User: A tryptophan on a helix marks the site of interest on the DUF433 domain-containing protein from Fimbriimonas ginsengisoli. How does a nanobody fare against it?

Target: MGGVPCVRATRIPVWLLVSFRRQGLADGELLRAYPQLDASDLLAVWSYYAGHSQQIDSQIEAQAAEDLIG

Starting nanobody: QVQLVESGGSLVQPGGSLRLSCAASGRTSIPYAMGWFRQAPGKEREFVAAISVIFGTTNYADSAKGRFTLSRDNTKNTVYLQMNSLKPDDTAVYYCAASEHYGRIGPRGRYDYWGQGTQVTVSS

A model of the two together, with the target as the first chain:
């Protein structure tokens, strides 16, 4: 039941940003979609993912499984 | 705010094909899912197909499986529904829908924005 890692004082999950990047969205597109973030926030997200990839990948897989259940 | 515009609805003979398009435009939001529902006269609106924008996965109603293919153009924020082997029972107004939240995308999914609909008629 715990929460997922989020960008500092936002409710934007790290797994969500990583998922969009995997779909091909560039940093500029993400910043336009989430105006509360700046470029340094995204750099911190990518750095965090590099150090916690197993955790974040598991969160992505859980959410993708939820989509399949429909 | 997301605006959805459907196109491609037409009159077609049984066994024919149509491709529906839905373009999402609007302020800043990226929809988490986009999909298609349909409503025939006198019937309740029913789920047809949806795609997760986040994961690229698809979910199809049983009536659509094997005949309809949903795809997405990331560069245009547009989804397409290719409908093959059309039958008279497919006659309906087809609505595009989009969700502002991540989660389930199938018939139990929550969709916050809806298009105006495009008429598909399958008749001899």
């Amino acid at each position: 039941m715990g929460g997922v890692p989020c960008v500092r004082a936002t409710r934007i999950p790290v797994w969500l940003l990583v998922s969009f990047r995997r779909q091909g969205l560039a940093d500029g597109e993400l910043l336009r979609a989430y105006p509360q973030l700046d470029a340094s926030d995204l750099l911190a997200v990518w750095s965090y993912y590099a150090g916690h990839s197993q955790q974040i990948d598991s969160q992505i897989e859980a959410q993708a499984a939820e989509d399949l259940i429909g | 705010q997301v605006q959805l515009v459907e196109s491609g609805g037409s009159l077609v003979q049984p066994g024919g094909s149509l491709r529906l398009s839905c373009a999402a435009s609007g302020r800043t939001s990226i929809p988490y899912a986009m999909g298609w529902f349909r409503q025939a006269p006198g019937k309740e609106r029913e789920f047809v197909a949806a795609i997760s924008v986040i994961f690229g996965t698809t979910n199809y109603a049983d009536s659509a499986k094997g005949r309809f293919t949903l795809s997405r153009d990331n560069t245009k924020n547009t989804v397409y529904l290719q409908m093959n082997s059309l039958k008279p029972d497919d006659t309906a107004v087809y609505y595009c829908a989009a969700s502002e939240h991540y989660g389930r995308i199938g018939p139990r999914g929550r969709y916050d924005y809806w298009g105006q609909g495009t008429q598909v008629t399958v008749s001899s």

Expert: Structures here are computed, and every effect on binding is a judgment from a modelled interface, not a measurement. Numbering is sequential along each chain, not by antibody convention. Replacements are always in the nanobody, and each variant is compared with the working design, the best so far.

User: What does I30→S/F55→I, in CDR1 and CDR2, do?

Expert: It is predicted to impair binding. Both side chains shrink, but neither design settles into a reliable pose, so contacts cannot explain why.

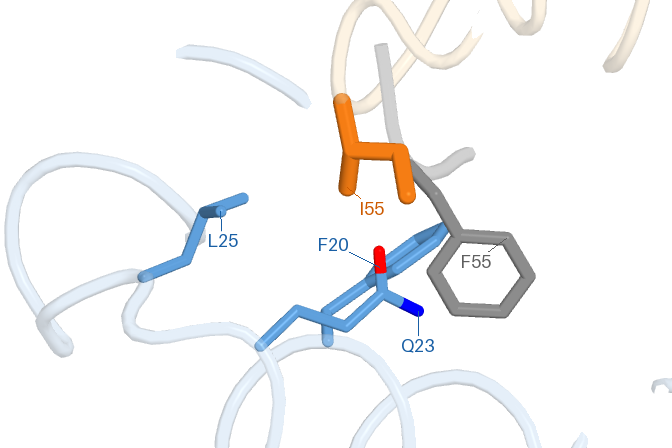
F55→I near target F20, Q23 and L25, with the old binder overlaid on the new pose (old side chain gray, new orange, target blue). Dashes in these pictures mark polar contacts in a single prediction; only those that persist from model to model count as bonds in the text.

User: And T57→H/I105→H, in CDR2 and CDR3?

Expert: Binding is predicted to improve, making this the working design. A credible pose appears, with both histidines hydrogen-bonding to target D67 and H57 also resting against target A64 and L68. Hydrogen-bond donors plausibly suit that carboxylate, though neither replacement earns separate credit.

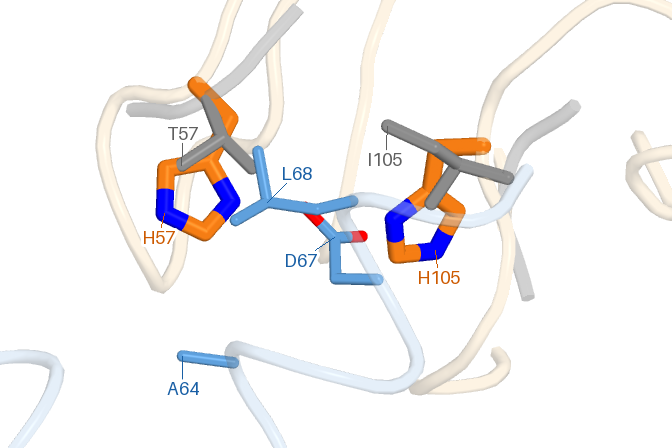
T57→H/I105→H beside target A64, D67 and L68.

User: What about I30→F/F55→V?

Expert: The pair is predicted to impair binding. Before, I30 meets target F20, L25 and A33, while F55 covers target W15, Q63, A64 and D67. Afterwards the pose is uncertain, leaving the cause unclear.

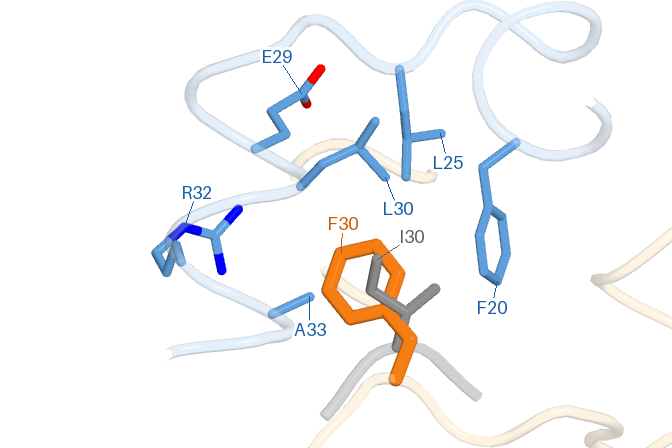
I30→F near target F20, L25 and A33.

User: How does I30→S/Y32→F, both in CDR1, fare?

Expert: Predicted binding is impaired, and no dependable pose remains. Serine may be too small and polar for I30's hydrophobic patch, but Y32, which lies against target L16 and F20, loses its hydroxyl too.

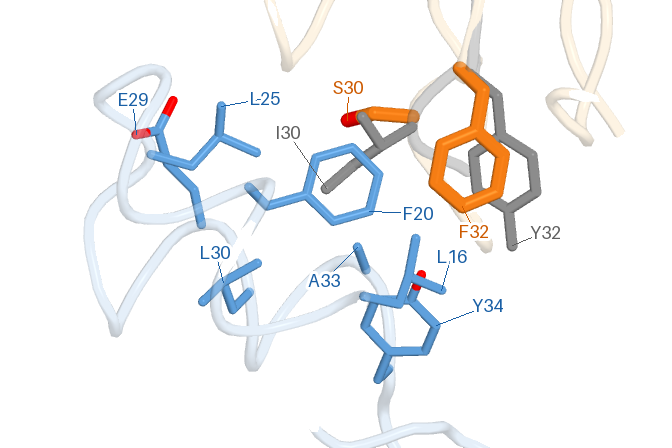
Y32→F/I30→S near target L16, F20 and L25, with the variant overlaid on the earlier pose.

User: And I54→H/F55→V in CDR2?

Expert: This is predicted to impair binding. The working design's I54 sits against target L16 and F20, greasy neighbours that may disfavor histidine. With the variant's placement unresolved, that remains an inference.

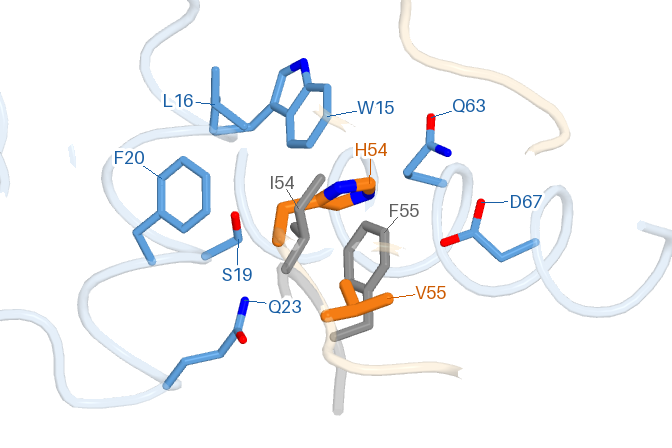
I54→H/F55→V near target W15, L16 and F20.

User: What happens with R27→K/Y102→F, in CDR1 and CDR3?

Expert: Predicted binding is essentially unchanged, so the working design stays. R27 has no lasting contact, and lysine only grazes target R32. F102 loses target L16 but keeps W15 and Q63, suggesting the ring matters more than the hydroxyl here.

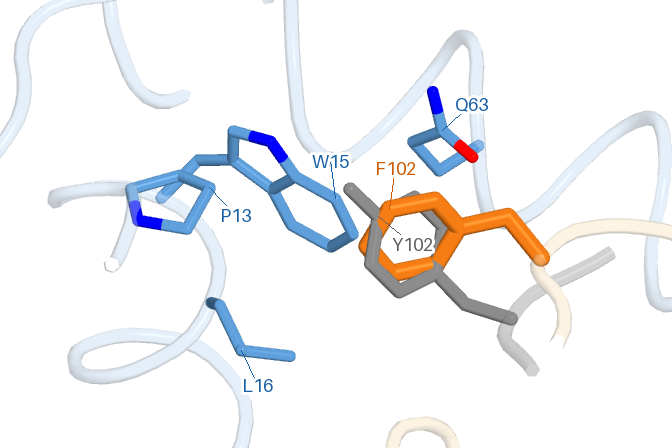
Y102→F beside target W15, L16 and Q63.

User: What about I30→F/G56→N, in CDR1 and CDR2?

Expert: These are predicted to improve binding, and both are carried forward. F30 keeps target F20, L25 and A33, perhaps filling that hydrophobic patch more fully. N56, like glycine, only brushes target Q23, but the backbones of V53 and I54 gain hydrogen bonds to it, and Y102 reaches target P13. Either replacement could be responsible.

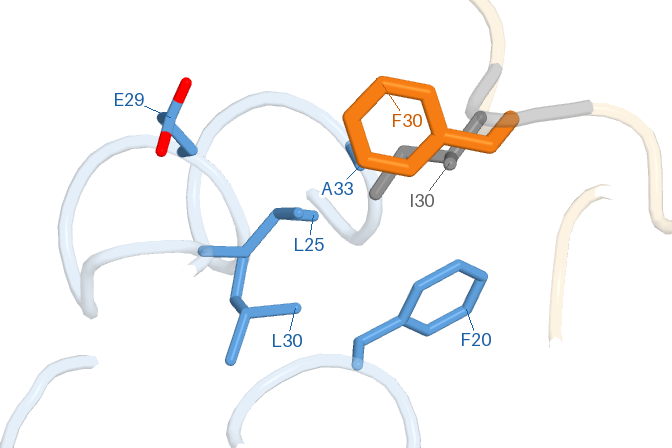
I30→F beside target F20, L25 and A33.

User: And H57→Y/R108→T, in CDR2 and CDR3?

Expert: The prediction is impaired binding. Tyrosine keeps target L68 and still touches D67, but loses histidine's hydrogen bond there and its contact with A64, a plausible cost. Position 108 skims target G70 either way, and Y102 loses target P13.

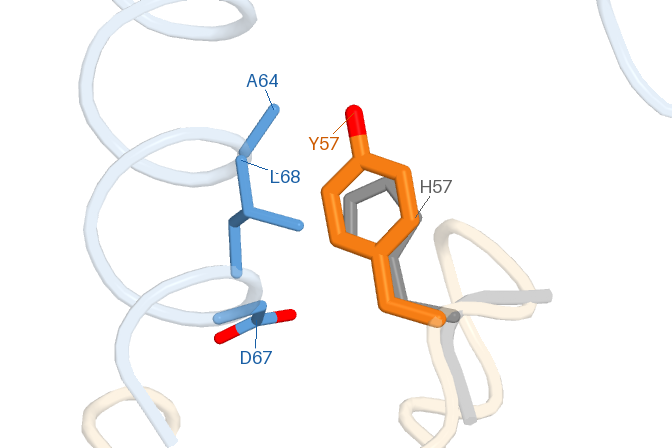
H57→Y beside target A64, D67 and L68.

User: How about Y102→F/G103→S in CDR3?

Expert: Binding is predicted to be impaired. Y102 starts against target M1, P13, W15 and Q63, with G103 close to Q63, E66 and D67; the variant has no trustworthy pose. Since F102 is tolerated earlier, serine may be crowding the loop, though the background differs.

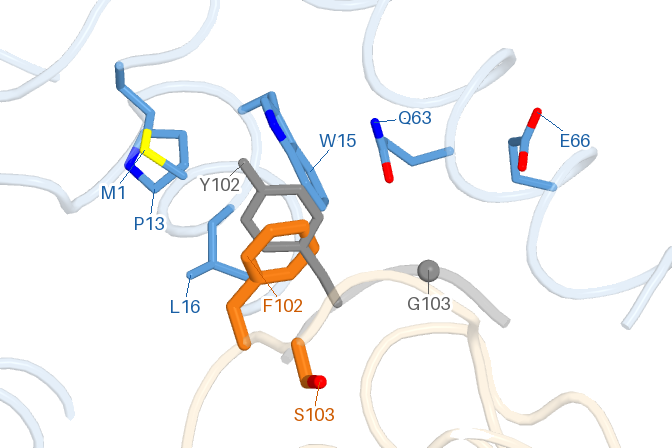
Y102→F/G103→S near target W15, Q63 and E66.

User: What does F55→V/E100→Y, in CDR2 and CDR3, do?

Expert: It is predicted to improve binding greatly and becomes the working design. V55 gives up target W15 but keeps Q63, A64 and D67. T28 gains packing and a hydrogen bond with target A33, and S52 packs against target D67. Meanwhile H57 loses target A64 and its bond to D67's side chain, and Y32 loses target L16.

Position 100 makes no steady contact before or after, so any effect is presumably indirect. V55 also appears in two variants predicted to impair binding, so context seems to matter.

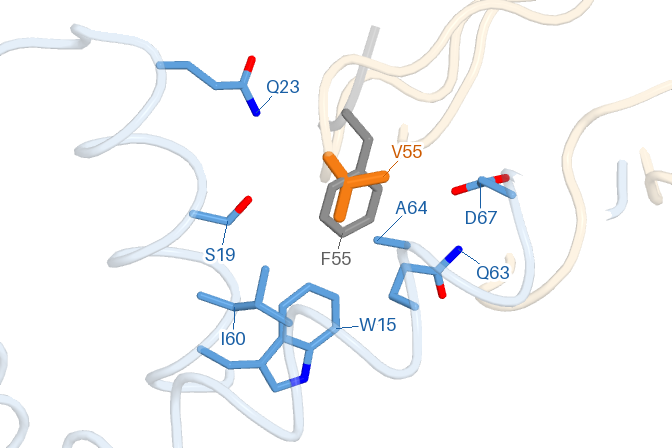
F55→V beside target W15, Q63, A64 and D67.

User: And H57→Y/H105→K?

Expert: Together they are predicted to impair binding severely. Both histidines hydrogen-bond with target D67, H57 now through that residue's backbone, and those bonds vanish. Y57 retains only target L68, K105 merely grazes E66 and I69, and R104 loses target I69 and G70. Positive charge apparently cannot replace histidine's fit.

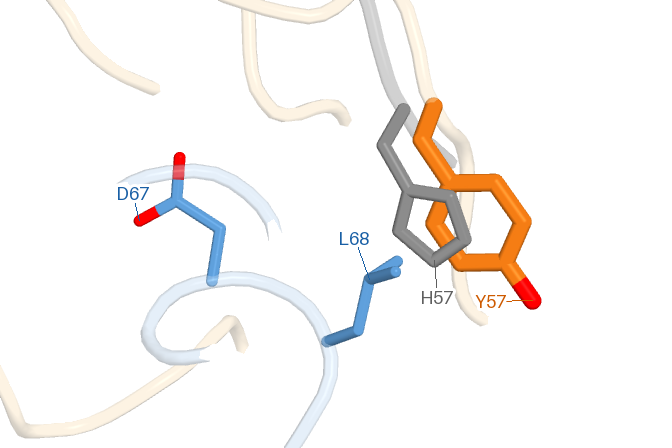
H57→Y beside target D67 and L68.

User: What about S29→D/I54→V, in CDR1 and CDR2?

Expert: This variant is predicted to impair binding. D29 preserves serine's contacts with target A33 and Y34, and V54 preserves isoleucine's with W15, L16, S19 and Q63. V55 loses target D67, but backbone bonds to target Q23 and G70 appear, so contacts explain little.

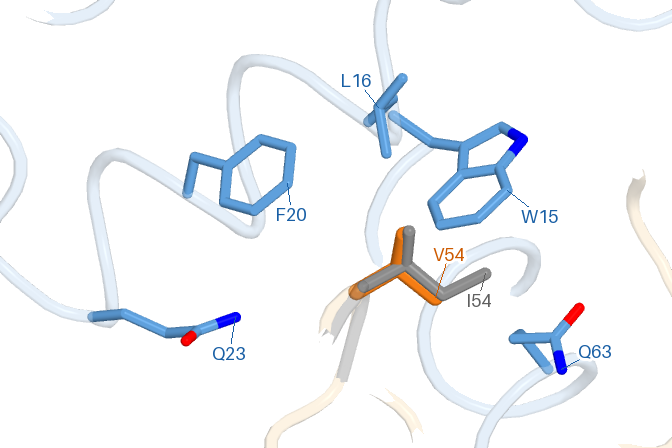
I54→V beside target W15, L16 and Q63.

User: And S29→F/N59→H, in the same loops?

Expert: Predicted binding is sharply impaired. F29 loses the backbone hydrogen bond to target A33, perhaps through bulk. H59 and H57 gain bonds to target D67 while S52 and H105 each lose one, suggesting that donors compete for this carboxylate.

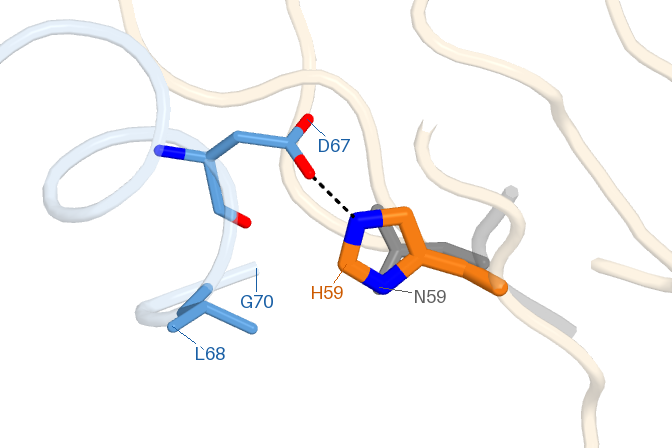
N59→H beside target D67, L68 and G70.

User: How does I54→L/Y102→P fare?

Expert: It is predicted to impair binding heavily. L54 loses target L16 and the backbone bond to S19, while proline barely reaches target W15, where tyrosine's ring packs. V55 and N56 also shed contacts. Altered branching and a missing aromatic ring could both contribute.

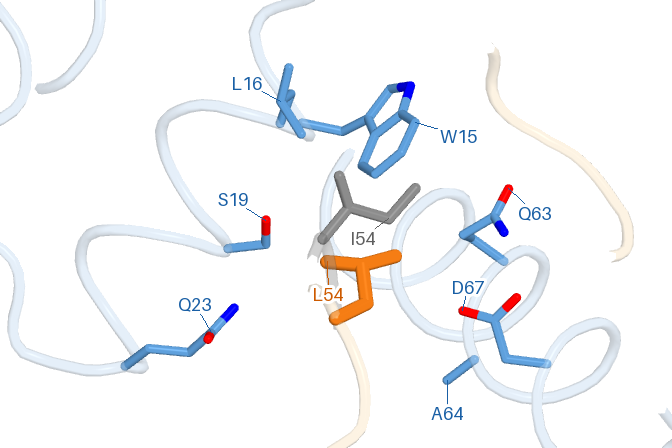
I54→L beside target W15, L16 and S19.

User: What about V53→F/P107→F, in CDR2 and CDR3?

Expert: A large impairment of binding is predicted. F53 keeps the backbone bond to target Q23 but loses valine's packing on F20, and S52, I54 and V55 lose contacts, as if bulk displaces CDR2. Position 107 stays peripheral, brushing target D67 instead of G70.

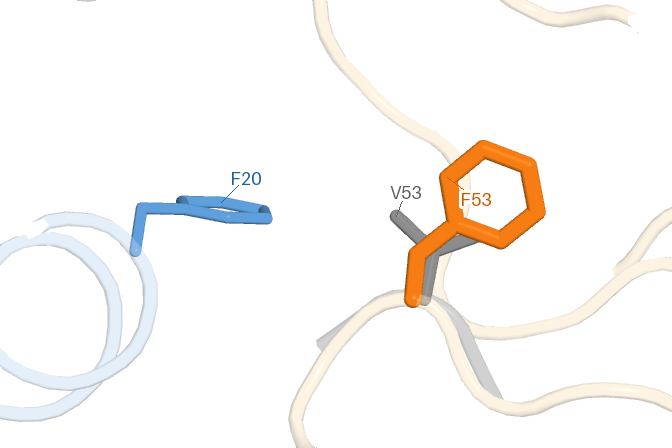
V53→F beside target F20.

User: And S52→N/N56→G in CDR2?

Expert: These are predicted to impair binding markedly. N52 still hydrogen-bonds to target D67, but glycine gives up N56's packing against target Q23. I54 loses target Q63, and V55 and H57 lose packing on D67. A larger residue at 52 or a floppier one at 56 may unseat the loop.

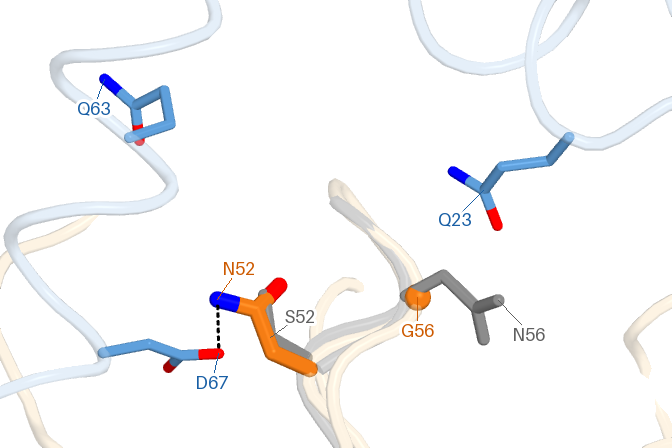
S52→N/N56→G beside target Q23, Q63 and D67.

User: What does F30→Y/V53→L do?

Expert: Binding is predicted to be impaired. Y30 keeps target F20, L25 and A33, though its hydroxyl may suit them poorly. L53, like F53, loses target F20, suggesting compact valine fits better, even though I54 picks up that contact.

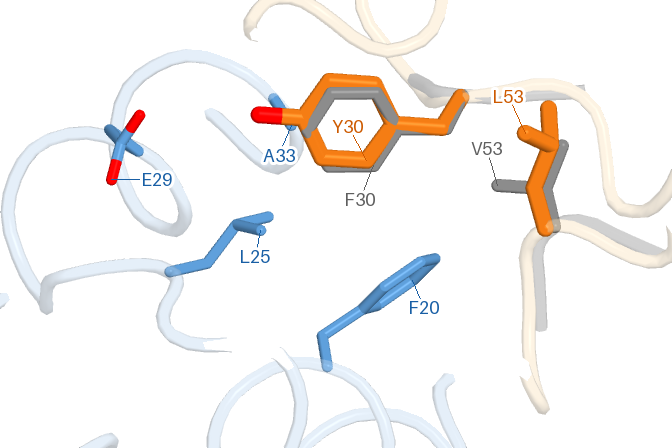
F30→Y/V53→L beside target F20, L25 and A33.

User: Which design is best overall?

Expert: The one carrying I30→F/F55→V/G56→N/T57→H/E100→Y/I105→H. It is predicted to bind far better than the start, with moderate confidence in its interface.

Final nanobody: QVQLVESGGSLVQPGGSLRLSCAASGRTSFPYAMGWFRQAPGKEREFVAAISVIVNHTNYADSAKGRFTLSRDNTKNTVYLQMNSLKPDDTAVYYCAASYHYGRHGPRGRYDYWGQGTQVTVSS

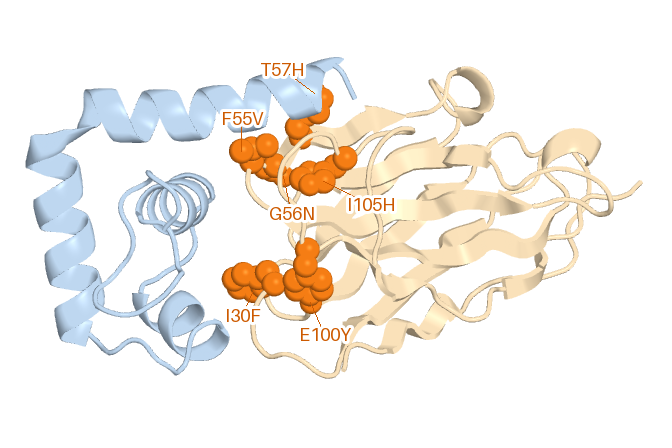
The final complex, with the target pale blue, the binder pale orange and side chains that differ from the start as orange spheres.

User: What does this target want from a binder?

Expert: The predictions favor hydrophobic cover beside well-placed hydrogen bonds. The nanobody's F30 covers target F20, L25 and A33, while T28 and S29 hydrogen-bond to A33's backbone. In CDR2, branched V53, I54 and V55 span target F20, W15, L16, Q63 and A64, with N56 against Q23. An aromatic ring at nanobody position 102 meets target W15.

Target D67 is the polar hub, engaged by the nanobody's S52, H57, N59 and H105, while R104 forms a salt bridge with target E66.

The predictions disfavor variants with extra bulk at nanobody positions 29, 52 or 53, serine at 30, substitutes for I54, proline at 102, or disturbed donors around target D67. Because replacements come in pairs, these preferences are inferred from combinations.